Sequence changes in a minibinder against a Rhizobium signal recognition particle protein

The binder covered a helical surface where methionine and leucine side chains lay among small polar residues, with charged groups around the edges. This surface belonged to the signal recognition particle protein of Rhizobium sp. 60-20, of which the sequence here may be a single domain. All structures and shifts in binding were computed by a model that rated predicted interfaces, and none was measured.

Target sequence: MVILTVGMLGISTPCLAKDSGNLAMQLGRTLAAEQICDLTFDPDAIANFIKKNVPENDMEFSDLVSGSTVLTQSGAQSMSASSKVAFCTQEERVAHSLGFIK

Starting binder, 92 residues: SKDKEIKNLLKKLEKQVDKLEKSVDDEKAKRFIRALRRQLRLFAKNEEFSEEDKRNIKMIADMIYQVVKKYGNEEISEEVEKILEELEKALQ

A model of the two together, with the target as the first chain:
């Protein structure tokens, strides 16, 4: 019996207008993966994503992204090889869904 | 009932994050910690938590764990770890 995950339907609708803070933290983790996982992101795609999803005057967004990126990079220093593979596999999928890599 | 417990734990966590912010001298770190506190406050206003809310709370909790490891003193670290343990159970 195949069990369909509810995640695709119930999870795929982000609350961007309500809460850009989680977006910033997700973005920070994903941006950290560029260095950690030796990925190459399209900088125009990143800029367009931010322009479309974040109000221009949200100064806290930048702080959340920057802090999340630094913390994730710092945490990666103590990551086991297996944990790093798991992290990079997931973050590559996220980067694809955000349009940063094709 | 679990939603009420999640809400209470988020409020307790917010108090510890506030203490952390006040104890840190690095201005960039202070701004990040202040922004994390604001995110906790936004979720703490909810009376119910969707599955997406719970995933987002787990992300916030992970960031708080990491920032407390980097900047926290022993008192804040012990209390935050206790709160995060209870929060993980409530989010099940």
């Amino acid at each position: 019996m195949v069990i369909l995950t509810v995640g695709m339907l119930g999870i795929s609708t982000p609350c961007l207008a309500k809460d850009s803070g989680n977006l910033a933290m997700q973005l920070g983790r994903t941006l950290a993966a560029e260095q950690i996982c030796d990925l190459t992101f399209d900088p125009d795609a990143i800029a367009n994503f931010i322009k479309k999803n974040v109000p221009e005057n949200d100064m806290e967004f930048s702080d959340l992204v920057s802090g999340s990126t630094v913390l994730t990079q710092s945490g990666a220093q103590s990551m086991s090889a297996s944990s790093k593979v798991a992290f990079c596999t997931q973050e590559e999928r996220v980067a694809h869904s955000l349009g940063f890599i094709k | 009932s679990k939603d009420k417990e999640i809400k209470n734990l988020l409020k307790k966590l917010e108090k510890q994050v506030d203490k952390l912010e006040k104890s840190v001298d690095d201005e960039k770190a202070k701004r990040f910690i202040r922004a994390l506190r604001r995110q906790l406050r936004l979720f703490a206003k909810n009376e119910e938590f969707s599955e997406e809310d719970k995933r987002n709370i787990k992300m916030i909790a992970d960031m708080i764990y990491q920032v407390v490891k980097k900047y926290g003193n022993e008192e804040i670290s012990e209390e935050v770890e206790k709160i995060l343990e209870e929060l993980e159970k409530a989010l099940q």

The binder met the target through its second and third helices. Each variant was made from the reference, meaning the best design so far, and compared with it.

The first variant combined R31N and L36I in helix 2. R31 had formed a salt bridge with target D63, and L36 had grazed target M25 and L64. The calculation disfavored the pair, and it was dropped. The variant could not be placed reliably on the target, so no contacts were available to explain the result.

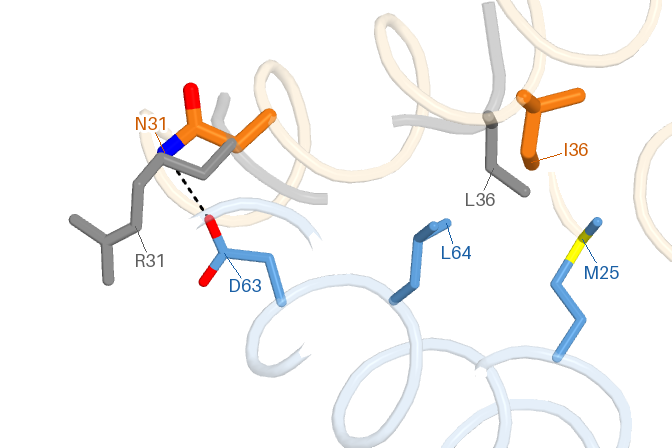
R31N and L36I near target M25, D63 and L64, with old side chains in gray, new ones in orange and target residues in blue. In every panel, a dashed line is a polar contact in that particular model; some don't hold up in repeat predictions, and the text doesn't count them.

R55Q changed a helix 3 arginine that had no lasting contact with the target. Predicted affinity stayed about level, and the starting design remained the reference. The glutamine found no stable partner either, although the binder shifted on the target.

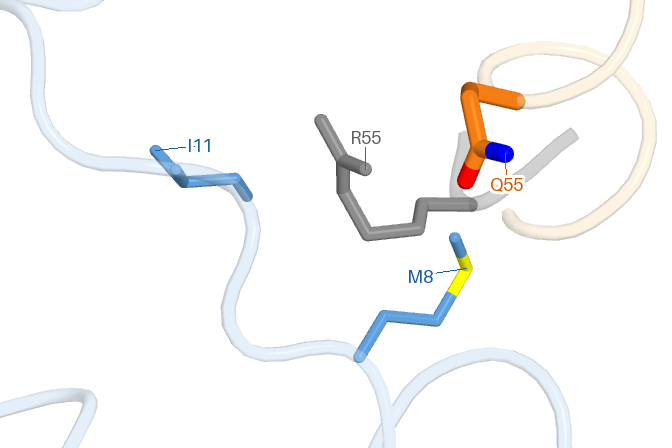
R55Q, shown with target M8 and I11.

Next came N46D, in a loop that had brushed target K18, and M63F, where the helix 3 methionine had rested on target M25 and S68. Predicted affinity rose sharply, and this variant became the reference. D46 formed a salt bridge with K18, while F63 kept the methionine's partners and reached target R29. Binder L42 also settled against K18, and binder M59 against target N22. Both the charge pairing and the broad, rigid ring plausibly helped, but their shares could not be separated.

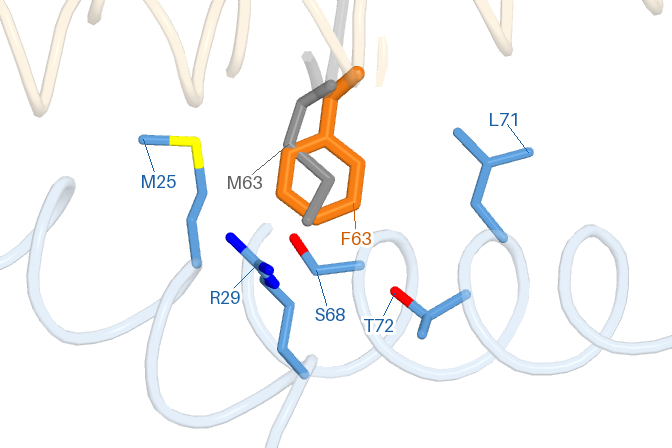
M63F among target M25, R29, S68, L71 and T72.

R38Y replaced a helix 2 arginine paired with target E60, and F63H replaced the ring lying on target M25, R29 and S68. The variant was inferior by the score and was set aside. Y38 still touched E60, without a salt bridge. H63 kept M25 and hydrogen-bonded to S68 but lost R29. Binder V67 gained target L71, while binder M59 left target N22. The missing charge pair, the more polar ring or both may have been responsible.

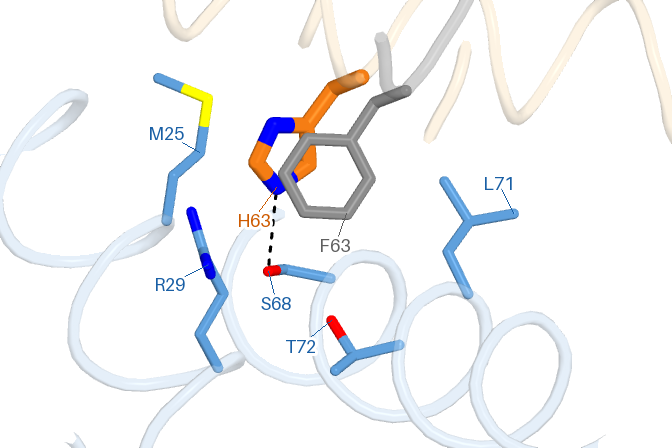
F63H with target M25, R29, S68, L71 and T72.

Another variant joined R38Y, at the partner of target E60, to F43L, where the helix 2 phenylalanine had lain against target K18 and N22. Predicted affinity fell, leaving the reference as it was. Y38 again made contact without a salt bridge, and the smaller L43 only skimmed K18. The two variants carrying R38Y suggested that E60 preferred a positive neighbor, although neither isolated that change.

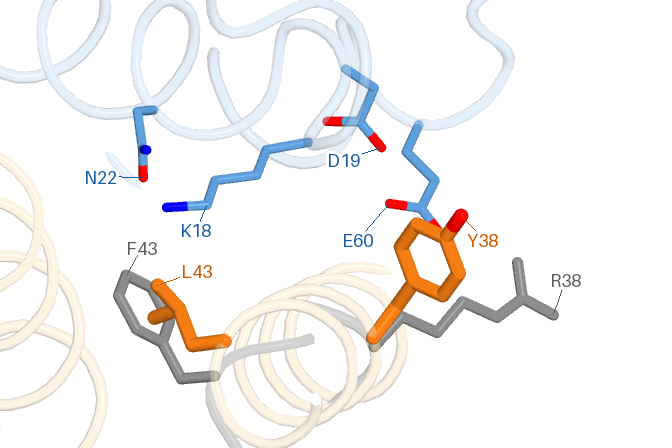
R38Y and F43L beside target K18, D19, N22 and E60.

F32H altered a helix 2 ring that had covered target L64, G67, S68 and L71, and Q66M altered a helix 3 neighbor of L71. The calculation had no clear preference, and neither change was kept. H32 retained all the ring's partners except S68, M66 stayed on L71, and binder A35 lost target E60. Similar side-chain sizes may have preserved enough of the fit.

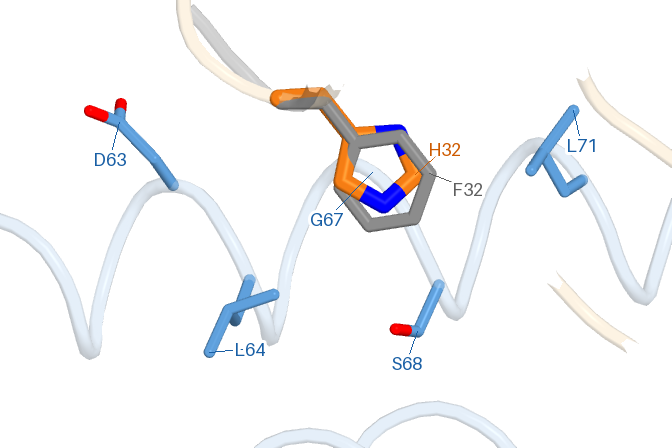
F32H against target D63, L64, G67, S68 and L71.

R31E and K70E reversed two charges. R31 had paired with target D63, while K70 in helix 3 had lightly touched target L71 and S74. This variant was disfavored by the calculation and discarded. E31 put a negative charge close to D63, and E70 made no stable contact. Helix 2 contacts also rearranged: binder F32 and L36 gained target M25, F32 lost L64, binder A35 lost E60, and binder Q39 traded G21 for a hydrogen bond to D19. Repulsion from D63 was a likely contributor.

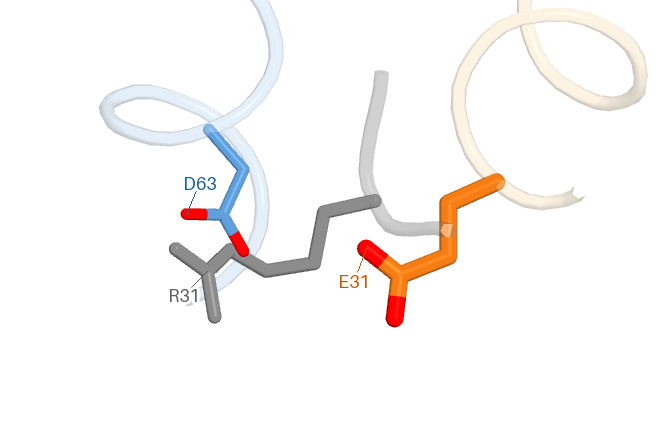
R31E next to target D63.

F43R and F63N replaced two rings, the first on target K18 and N22 and the second on target M25, R29 and S68. Predicted affinity fell steeply, so the reference stood. R43 formed a salt bridge with target D19, but N63 held only M25. Binder L42 lost target A17 and K18, and binder M59 lost N22. The new charge pair apparently could not make up for so much lost packing.

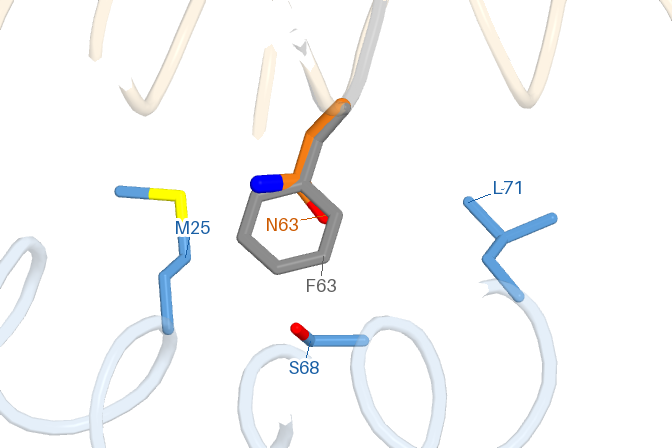
F63N with target M25, S68 and L71, the old binder overlaid on the new pose.

F32L and F63V put smaller hydrophobic side chains in place of the ring on target L64, G67, S68 and L71 and the ring on target M25, R29 and S68. By the score this variant was far inferior, and it was not kept. L32 reached only L64 and G67, V63 touched only L71, and binder M59 lost target N22. Hydrophobic character alone seemed insufficient, with the short, branched valine probably unable to span the phenylalanine's site.

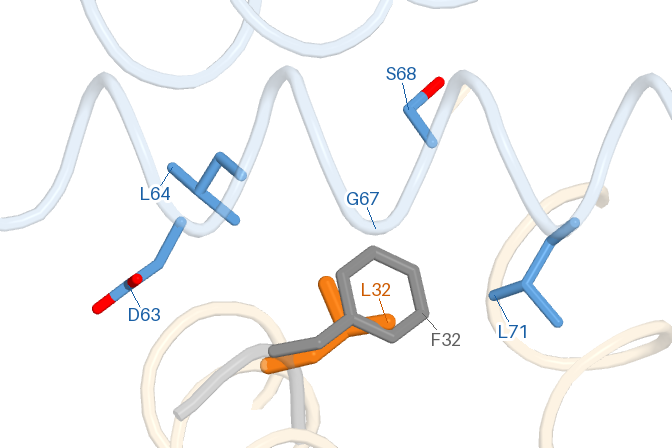
F32L facing target D63, L64, G67, S68 and L71.

R31Q and F32N placed amides at the salt bridge to target D63 and at the adjacent ring over target L64, G67, S68 and L71. The calculation favored the existing reference. Q31 scarcely reached D63 and N32 touched only G67, although binder V67 gained L71. Thinner contact along this stretch may have been the cost, but neither change could be blamed separately.

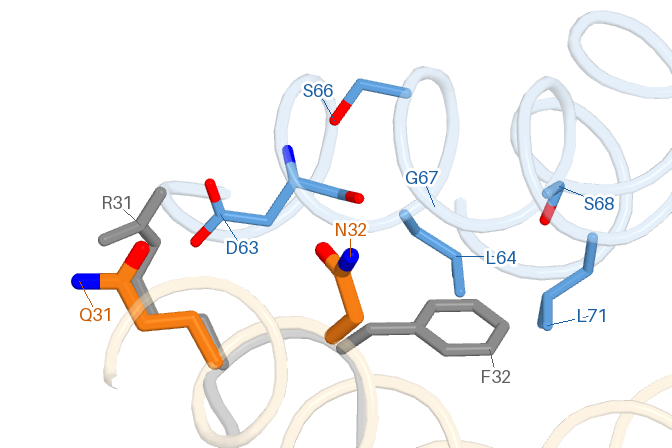
R31Q and F32N with target D63, L64, S66, G67, S68 and L71.

F63W, made alone, enlarged the ring that sat on target M25, R29 and S68. A large fall in predicted affinity followed, and phenylalanine was retained. W63 kept M25 and S68 but exchanged R29 for target L71. Binder F32 lost L71, and binder M59 lost target Q26. The indole was probably too bulky to fit without disturbing its neighbors.

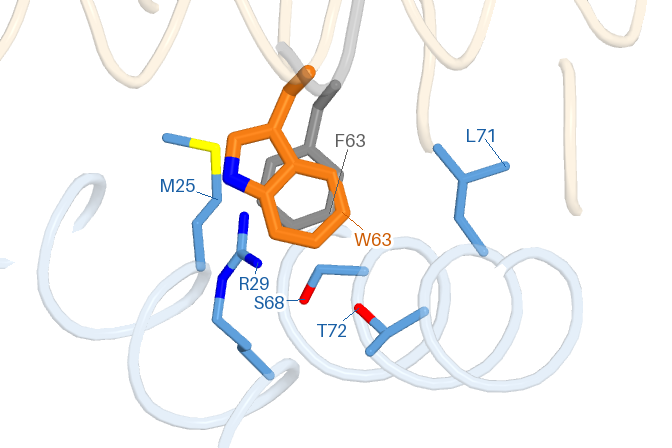
F63W amid target M25, R29, S68, L71 and T72.

A44G, at a helix 2 position with no regular target contact, was combined with Q66M, where glutamine had leaned on target L71. The variant was about even with the reference by the score and was not adopted. G44 stayed out of contact and M66 lay on L71, which seemed to accept either side chain.

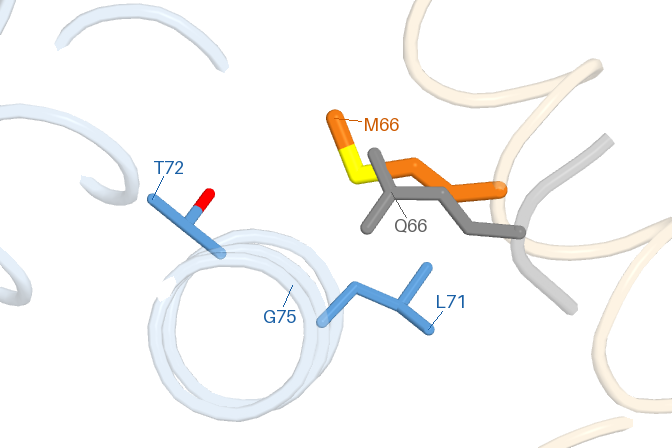
Q66M near target L71, T72 and G75.

F43Y added a hydroxyl to the ring resting on target K18 and N22. The calculation favored it, and it was carried forward in the new reference alongside D46 and F63. Y43 stayed against K18 and formed a hydrogen bond to N22. As the sole change it earned the credit, probably because it kept the aromatic packing while offering the target's amide a polar partner.

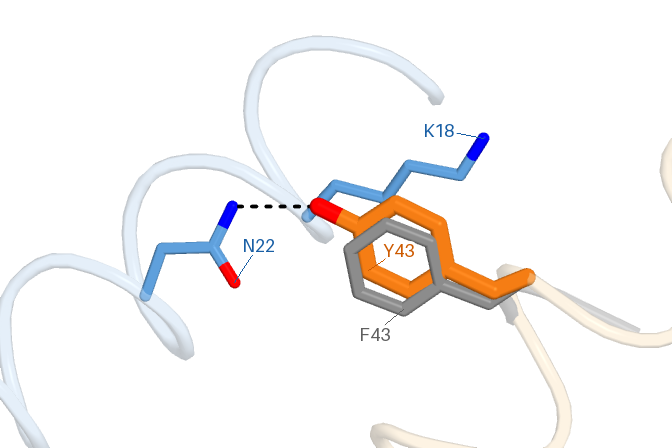
F43Y beside target K18 and N22.

F32Q replaced the ring over target L64, G67, S68 and L71, while V67A shortened a helix 3 side chain touching L71. The pair was superior by the score, and both changes entered the reference. Q32 hydrogen-bonded to target S66 and lay against G67, and binder A67 still met L71. Binder A35, Q39 and K70 gained target D63, L64 and V70 respectively, while binder M59 lost R29. Glutamine may have reached a partner that the shorter asparagine could not, and reduced bulk may have let the helices settle differently. Neither change was tested alone.

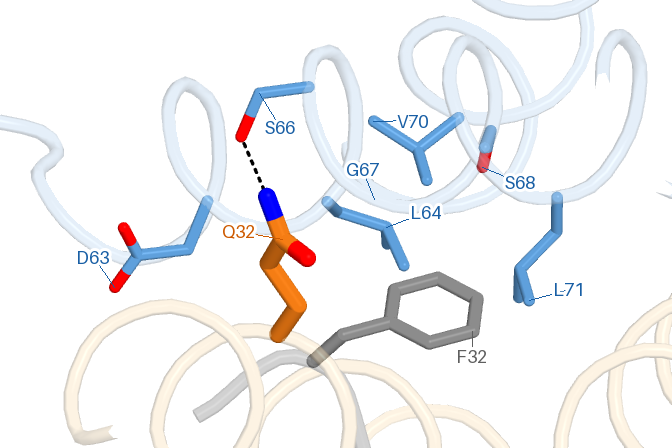
F32Q with target D63, L64, S66, G67, S68, V70 and L71.

R31M put a long, uncharged side chain where arginine had paired with target D63. Predicted affinity hardly moved, and the reference kept R31. M31 only brushed D63, and a hydrogen bond appeared between binder K69 and target S78. The salt bridge therefore seemed dispensable in this background, though the new bond may have offset its loss.

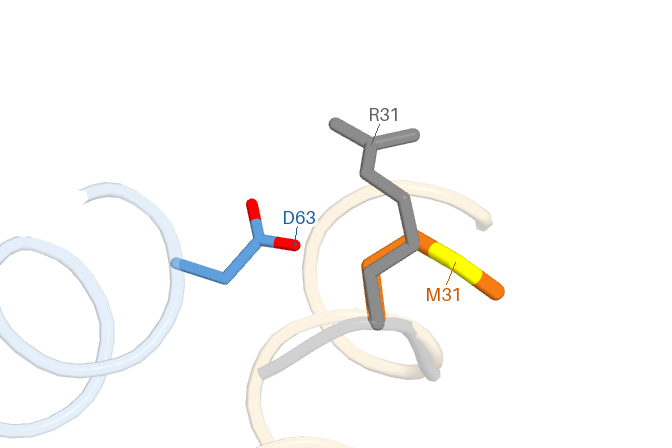
R31M alongside target D63.

Q32G removed the side chain that had bonded to target S66 and touched G67, and Q66E put a charge on the residue lying against target L71. The calculation rated the variant much like the reference, which stayed in place. G32 made only faint contact with target D63 and G67, E66 remained on L71, and binder K69 again bonded to target S78. This suggested that the bond to S66 was not essential either.

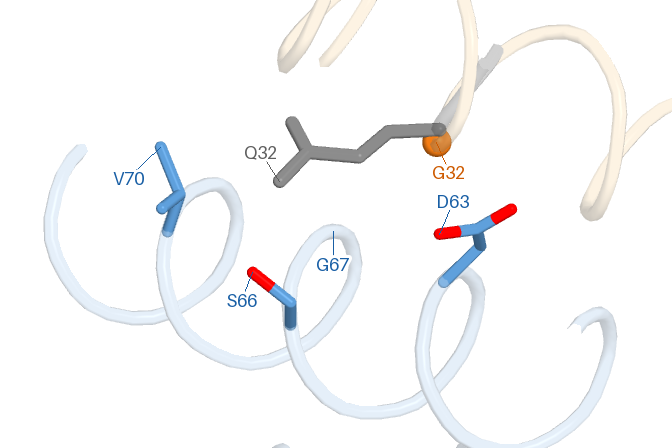
Q32G opposite target D63, S66, G67 and V70.

The best design overall carried F32Q, F43Y, N46D, M63F and V67A. It was far superior to the start by the score, and its interface was predicted with confidence.

Final binder: SKDKEIKNLLKKLEKQVDKLEKSVDDEKAKRQIRALRRQLRLYAKDEEFSEEDKRNIKMIADFIYQAVKKYGNEEISEEVEKILEELEKALQ

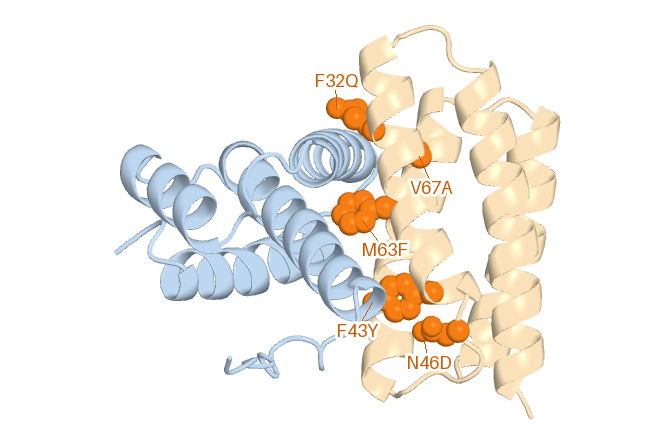
The final complex, with the target in pale blue, the binder in pale orange and side chains that differ from the start as orange spheres.

The predictions favored phenylalanine at binder position 63, which in the final model lay on target M25, S68 and L71, with binder M59 and I60 also covering M25. Around target K18 and N22, they favored a ring able to hydrogen-bond at position 43, supported by an acidic D46, a hydrophobic L42 and the hydrogen bonds of Q39. Arginine at 38, opposite target E60, appeared worth keeping. Position 66 accepted varied long side chains, and position 31 tolerated methionine. Position 32 needed no ring when position 67 was alanine.

The clearest thing to avoid, by the predictions, was tryptophan at 63. Smaller or more polar residues there, leucine or arginine at 43, tyrosine at 38, leucine or asparagine at 32, and an amide or acid at 31 also appeared in disfavored variants, although always alongside a second change.